The target was an acyl-CoA thioesterase-like N-terminal HotDog domain-containing protein from Pseudomonadota, possibly a single domain of a longer chain. The site brought together its N-terminal segment, a short loop, the end of a helix and a neighbouring strand.

Target sequence: MTDENVRDEFHYLLKSSPFAAWLGIRVLNIANGLETVLPFQEKNLGNIHIRSLHGGIISSAMECSAGLLASQLHNQTSLQKPASIFVSYLRSTKDTALNIQATPTKLGNRLSFFKVDAWQEKRDELVATAIITFRRPSEGIIE

The binder was a nanobody, numbered here sequentially along its chain rather than by an antibody scheme.

Starting sequence: DVQLQASGGGSVQAGGSLRLSCVASQNISTFGMLGWYRQVPGSQRERVALIFLDLTYDAGSVEGRFTISRDNAKNSIYLQMNNLKPEDSAVYYCRASDDRSYWGQGTQVTVSS

The predicted pose of the binder on its target:
Amino acid sequence: MTDENVRDEFHYLLKSSPFAAWLGIRVLNIANGLETVLPFQEKNLGNIHIRSLHGGIISSAMECSAGLLASQLHNQTSLQKPASIFVSYLRSTKDTALNIQATPTKLGNRLSFFKVDAWQEKRDELVATAIITFRRPSEGIIE
Amino acid sequence: DVQLQASGGGSVQAGGSLRLSCVASQNISTFGMLGWYRQVPGSQRERVALIFLDLTYDAGSVEGRFTISRDNAKNSIYLQMNNLKPEDSAVYYCRASDDRSYWGQGTQVTVSS
């Protein structure tokens, strides 16, 4: 019996996307959904004076995290692109890591829906939240 | 270390039903992902059903005939297989995952015409 690490399955998906690799998303666990982290890097800043993360970096990290989970659940070998993304930015961010949790809310025959929460210091003080959808791939089609 | 014991396989006529069971050595409520896979000789394992948290997902190849479920009180994962076809004949394996994945040893299902 092989003890295959779930992180290895996600690493394969991450390598399929140069953009996801550039972001530097790291997988933490799947116990309560897919938990990932975006380590802080100076390139992530959107405002150099208050040193807050760029909104586009936040939304891209949330998209990649949901895409990792959707691709795993849909048995894909490459990172899926979403059908839709709706992001709400709730709080100012700091120059620290971004914690992300993606959970499926519906796994349909044609669409799968994911709730994505992002925070920095405290889990109950979300900096952003999103609803992201992915198409269920037809056999042999990668999205 | 977590151990999974799969059982419930056997021989059945086409159109019949079987219920597979998989008992874990520890609390299954701590696993984020639970699944059933099958493998015929010479092929790769195919996932036939999955629970992620409280949502289920089944492969198109099983055409809605299989239902995965769990019973946390019994530390058990089940696969209810209805309207079985000869092409469903395979060794069936349960899988439980958190940071790591654990596999059962498999149970043989044989469906005759």

All structures and all gains or losses in binding were computed, and none was checked by experiment. Every swap was made in the binder, and each variant was compared with the parent, the best design up to that point.

The first variant was p.Tyr102Arg, in CDR3, where the tyrosine only grazed target Asp3. It scored level with the parent. Arginine lay against Asp3, and nearby binder residues gained hydrogen bonds to target Val6, Glu9 and Ile30, but these brought no net benefit.

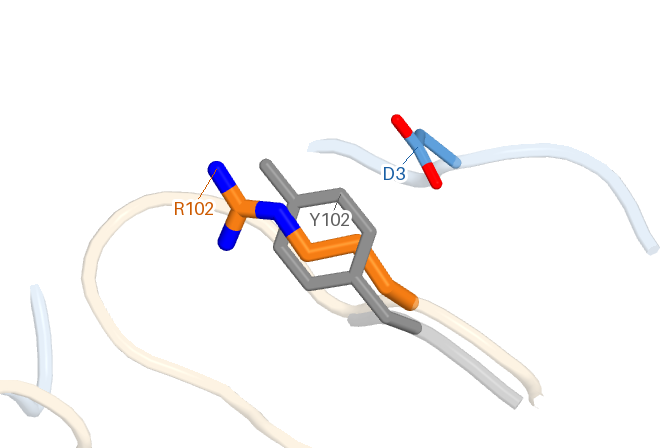
The p.Tyr102Arg swap beside target Asp3, with the old side chain gray, the new one orange and target residues blue. Throughout, dashed lines are the polar contacts of just the one model drawn; a bond that most other predictions lack is treated as absent in the text.

Next, p.Tyr102Trp put a larger ring in place of that same lightly touching tyrosine. The result was a tie. Tryptophan hardly reached Asp3 either, and binder Tyr57 lost its hydrogen bond to target Arg136 at no evident cost.

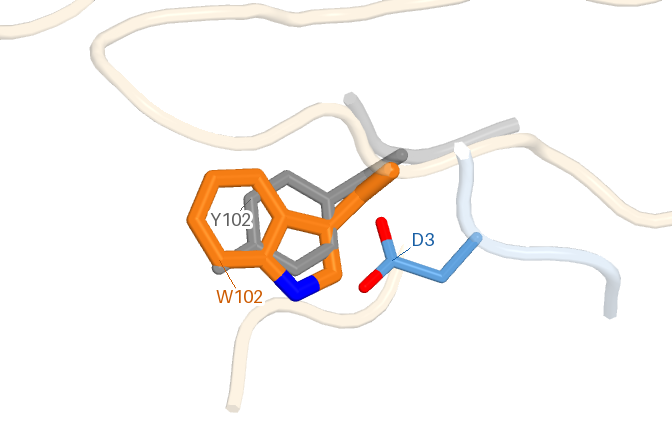
The p.Tyr102Trp swap with target Asp3.

In CDR2, p.Phe52Tyr/p.Leu53Tyr changed two neighbours together. Phe52 had sat among target Gly33, Leu69, Leu73 and Pro104, and Leu53 against target Asn32 and Thr103. This variant scored far below the parent. Tyr52 kept most of the hydrophobic contacts, while Tyr53 left Thr103 and hydrogen-bonded to the Asn32 backbone. Adjacent tyrosines may have crowded the site, though neither could be blamed alone.

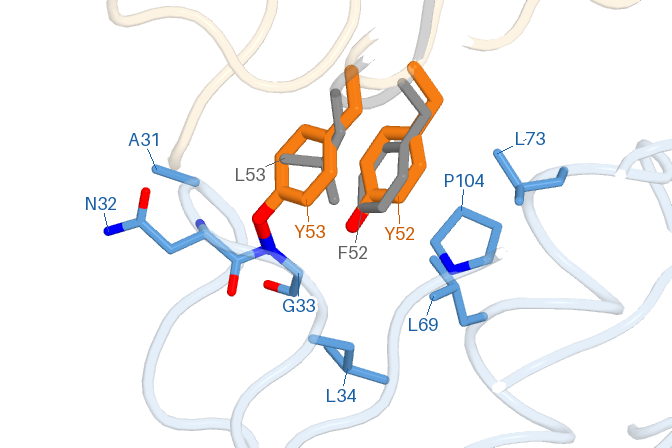
The p.Phe52Tyr/p.Leu53Tyr swaps among target Asn32, Gly33, Leu69, Leu73 and Pro104.

With p.Ser97Pro, CDR3 gave up a serine that brushed target Val6 and Ile30. The variant came in below the parent. The binder shifted on the target, leaving proline in faint contact with Val6 and Gln72. Its rigid backbone may have bent the loop unfavorably.

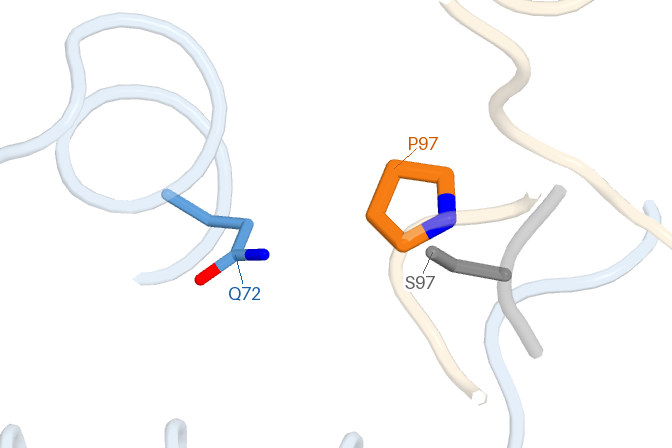
The p.Ser97Pro swap near target Gln72, with the old binder laid onto the new pose.

Back at the tyrosine skimming target Asp3, p.Tyr102Met offered a flexible side chain. It scored on a par with the parent. Methionine settled against target Met1 and Asp3, while binder Trp103 let go of Met1. Position 102 appeared indifferent to quite varied chemistry.

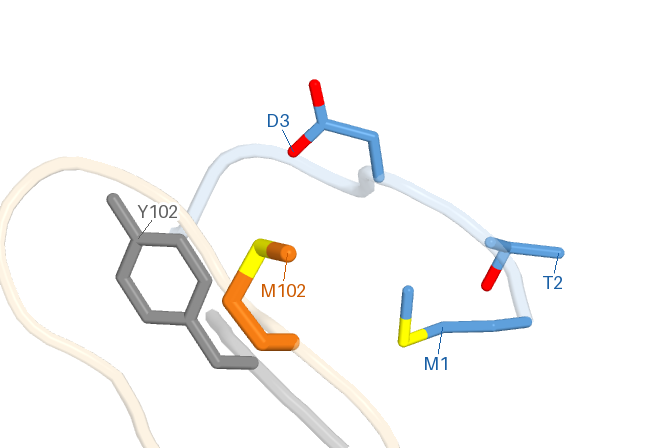
The p.Tyr102Met swap with target Met1, Thr2 and Asp3.

In CDR1, p.Gly32Leu replaced a glycine that lightly touched target Ile30 and Ala31. The variant fell far below the parent. It could not be placed reliably on the target, perhaps because a long, branched side chain had no room so near that loop.

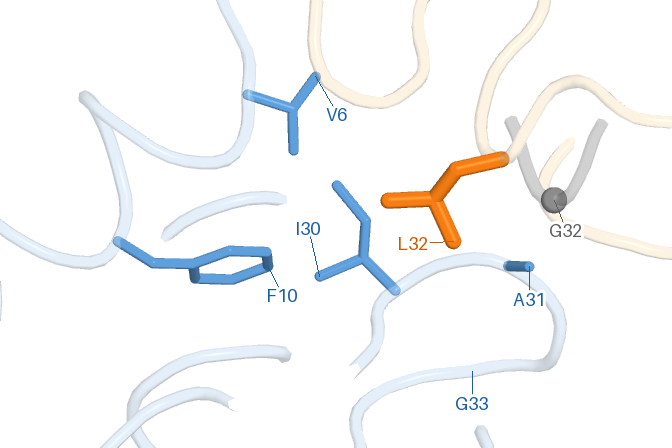
The p.Gly32Leu swap near target Val6, Phe10, Ile30, Ala31 and Gly33.

At the same glycine, p.Gly32Asp introduced a charge beside target Ile30 and Ala31. This scored below the parent. Aspartate rested on both residues, and binder Arg47 lost its hydrogen bond to the target Gln72 backbone. A carboxylate probably paid to shed water against such nonpolar neighbours.

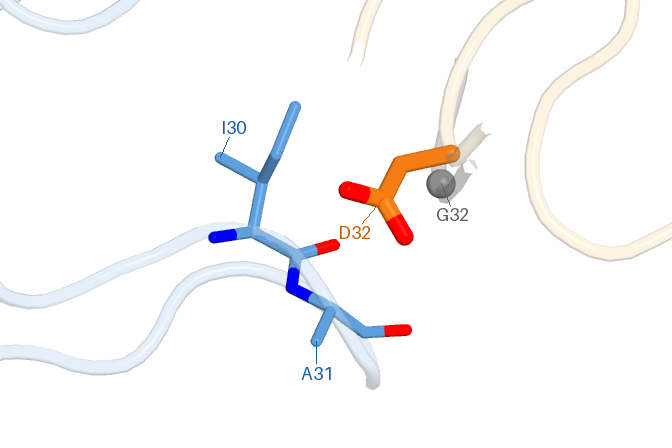
The p.Gly32Asp swap with target Ile30 and Ala31.

The swap p.Ser97Ala removed the hydroxyl from the serine near target Val6 and Ile30. Nothing separated it from the parent. Alanine made the same faint contacts, suggesting that the hydroxyl had contributed little.

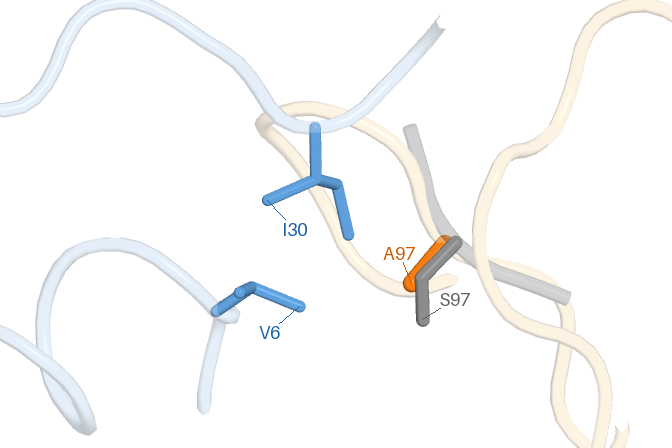
The p.Ser97Ala swap with target Val6 and Ile30.

Then p.Leu53Gly removed the CDR2 side chain lying against target Asn32 and Thr103. It scored below the parent. Glycine kept no lasting contact with the target, so the leucine had probably supplied useful packing, and may also have steadied the loop.

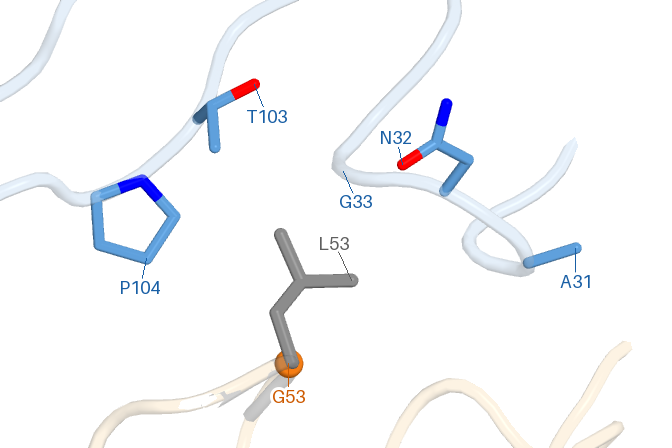
The p.Leu53Gly swap near target Asn32, Gly33, Thr103 and Pro104.

Further along CDR2 came p.Tyr57Ile. The tyrosine had touched target His74, Leu107 and Arg136, hydrogen-bonding to the last. This variant scored above the parent and took its place. Isoleucine nestled against target Leu73 and Leu107, and binder Asp98 gained a backbone hydrogen bond to target Ile30. A compact aliphatic group seemed to suit those leucines, despite the loss of hydrogen bonds to Arg136.

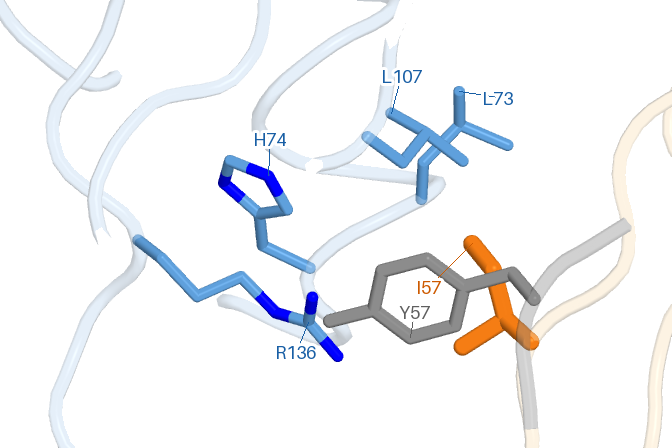
The p.Tyr57Ile swap among target Leu73, His74, Leu107 and Arg136.

On that background, p.Gly32Leu/p.Ser101Tyr altered CDR1 and CDR3. Gly32 and Ser101 had made backbone hydrogen bonds to target Ala31 and Glu4, respectively. The pair scored far below the parent. Leu32 met target Ile30, and Tyr101 spread along the target's N-terminal segment and hydrogen-bonded to Glu9 and Gln72, but both backbone bonds were gone. Leu32 was the likelier cause, given its earlier showing, although Tyr101 was never tested alone.

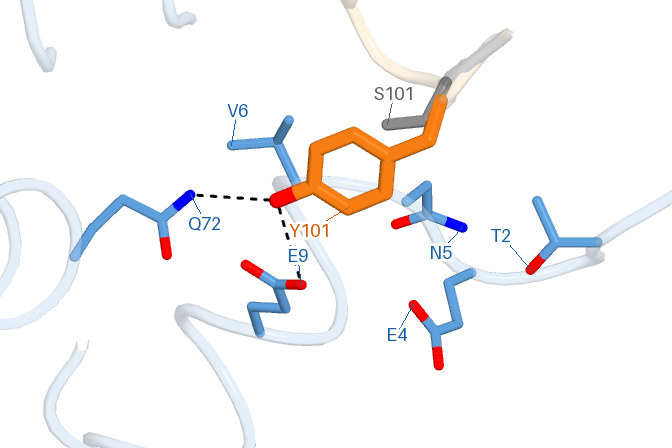
The p.Ser101Tyr swap near target Glu4, Asn5, Val6, Glu9 and Gln72, with the old binder laid onto the new pose.

With p.Leu53Phe, an aromatic ring replaced the leucine beside target Asn32 and Thr103. The variant ended up below the parent. The ring turned toward target Gly33, Leu69 and Pro104, where binder Phe52 already sat, and binder Met33 and Arg47 lost contacts. Since glycine had also scored below leucine, this position seemed to prefer an intermediate size.

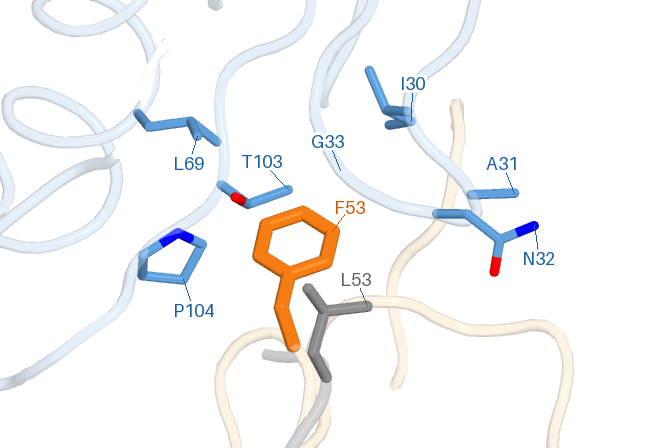
The p.Leu53Phe swap among target Asn32, Gly33, Leu69, Thr103 and Pro104.

The swap p.Leu55Asp replaced the CDR2 leucine lying across target Pro104, Thr105 and Leu107. It scored far below the parent. No dependable binding arrangement emerged, plausibly because a short, charged group could not stand in for leucine on this largely nonpolar stretch of strand.

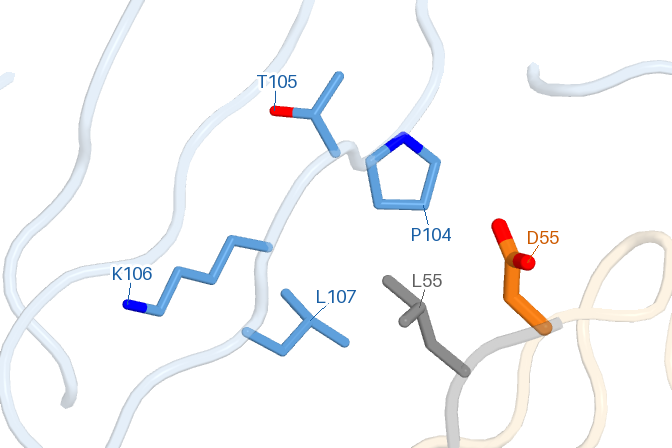
The p.Leu55Asp swap beside target Pro104, Thr105, Lys106 and Leu107.

Then p.Phe52Val shortened the side chain surrounded by target Ile30, Gly33, Leu69, Leu73 and Pro104. This one scored below the parent. Valine reached only Leu73. Binder Leu53 picked up Gly33 and Pro104, but apparently could not make up for the missing ring.

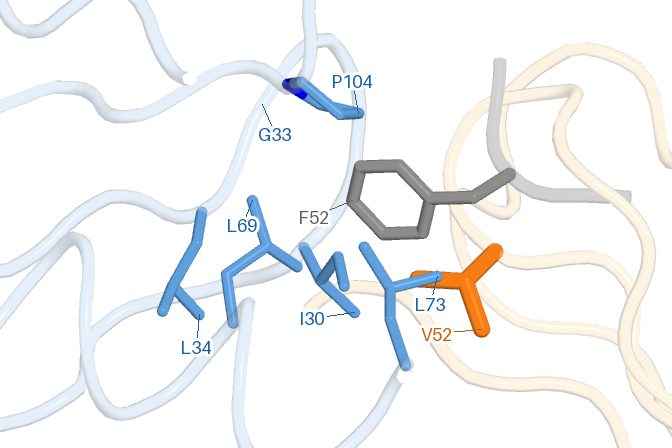
The p.Phe52Val swap among target Ile30, Gly33, Leu69, Leu73 and Pro104.

The combination p.Phe52Tyr/p.Ser97Ala added a hydroxyl to the ring in that pocket and took one from the serine, which by then rested on target Ile30. It scored above the parent, and both swaps were carried forward. Tyr52 kept the contacts with Leu69, Leu73 and Pro104 and hydrogen-bonded to the target backbone at Ile30, Gly33 and Leu34. Ala97 touched the target only lightly, and binder Asp99 gained a salt bridge with target Arg7.

Ala97 had been neutral on the earlier parent, so Tyr52 was the likelier contributor, though it was not isolated. This also cast suspicion on Tyr53, or the pairing of tyrosines, in the earlier double swap.

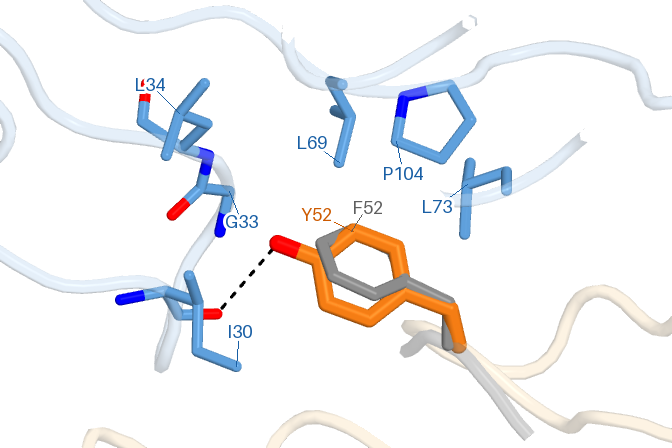
The p.Phe52Tyr swap among target Ile30, Gly33, Leu34, Leu69, Leu73 and Pro104.

In CDR3, p.Asp99Glu lengthened the acid that paired with target Arg7. The variant scored even with the parent. Glutamate lost the salt bridge and merely skimmed Arg7 and its surroundings, so that ion pair was probably worth little.

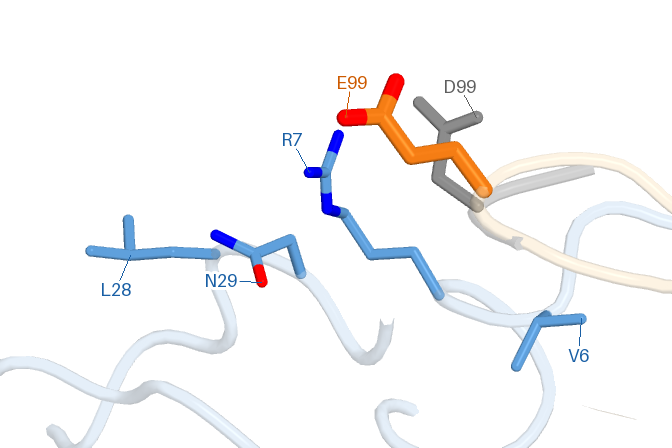
The p.Asp99Glu swap near target Val6, Arg7, Leu28 and Asn29.

In CDR1, p.Gly32Pro replaced the glycine, again just brushing target Ile30 and Ala31. It scored above the parent and was kept. Proline fitted against both residues, and binder Arg47 regained contact with target Asn75. Shorter in reach than leucine and uncharged unlike aspartate, it probably suited the tight, nonpolar space, and may have stiffened the loop too.

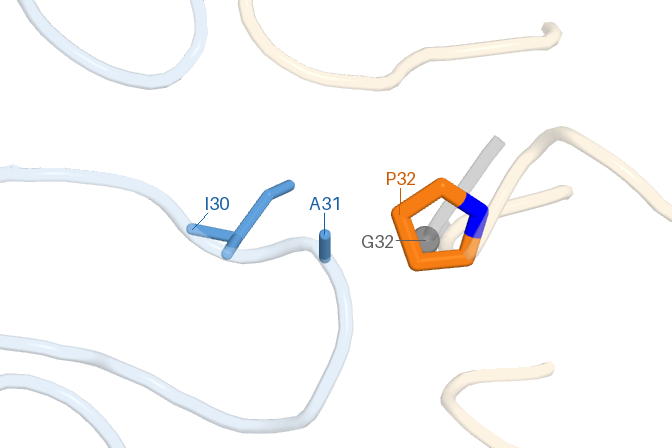
The p.Gly32Pro swap with target Ile30 and Ala31.

The swap p.Asp58Glu extended a CDR2 residue whose backbone hydrogen-bonded to target Arg136. It scored neither above nor below the parent. The bond persisted, as might be expected of a contact that did not use the side chain.

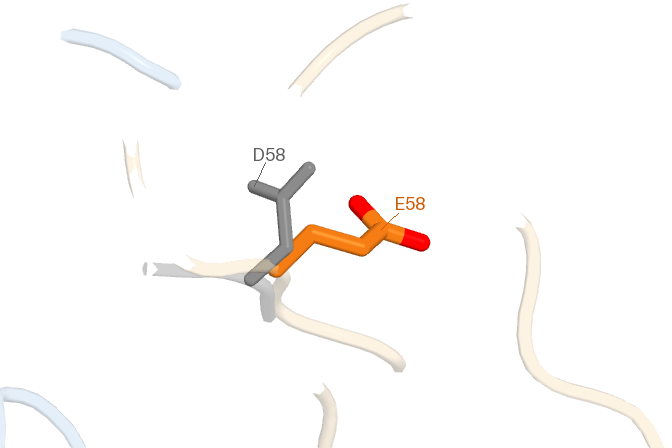
The p.Asp58Glu swap, with no target residue close enough to be drawn.

The best design overall carried p.Gly32Pro/p.Phe52Tyr/p.Tyr57Ile/p.Ser97Ala. It scored far above the starting nanobody, and its interface was modelled with confidence.

Final sequence: DVQLQASGGGSVQAGGSLRLSCVASQNISTFPMLGWYRQVPGSQRERVALIYLDLTIDAGSVEGRFTISRDNAKNSIYLQMNNLKPEDSAVYYCRAADDRSYWGQGTQVTVSS

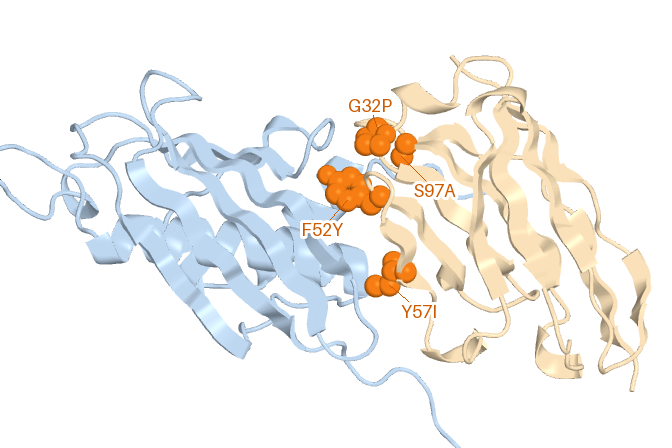
The final complex, with the target pale blue, the binder pale orange and the side chains that differ from the start as orange spheres.

For this target, the predictions favored an interface built around CDR2. Binder position 52 needed an aromatic ring against target Leu69, Leu73 and Pro104, with tyrosine also able to bond to the backbone at Ile30 and Gly33. Leucine suited position 53 beside target Asn32 and position 55 along the target strand, and isoleucine suited position 57 against target Leu107. In CDR1, position 32 did best with proline against target Ile30 and Ala31. Binder Arg47 and Arg95 supplied polar contacts to the target's Gln72 and Leu73 backbone and to Glu9, but were never varied.

Position 102 tolerated every swap tried, 58 and 99 took either acid, and 97 accepted serine or alanine. The predictions argued against leucine or aspartate at 32, valine at 52, glycine or an aromatic ring at 53, aspartate at 55 and proline at 97. Close, well-sized nonpolar packing generally counted for more than extra contacts at the edge of the site.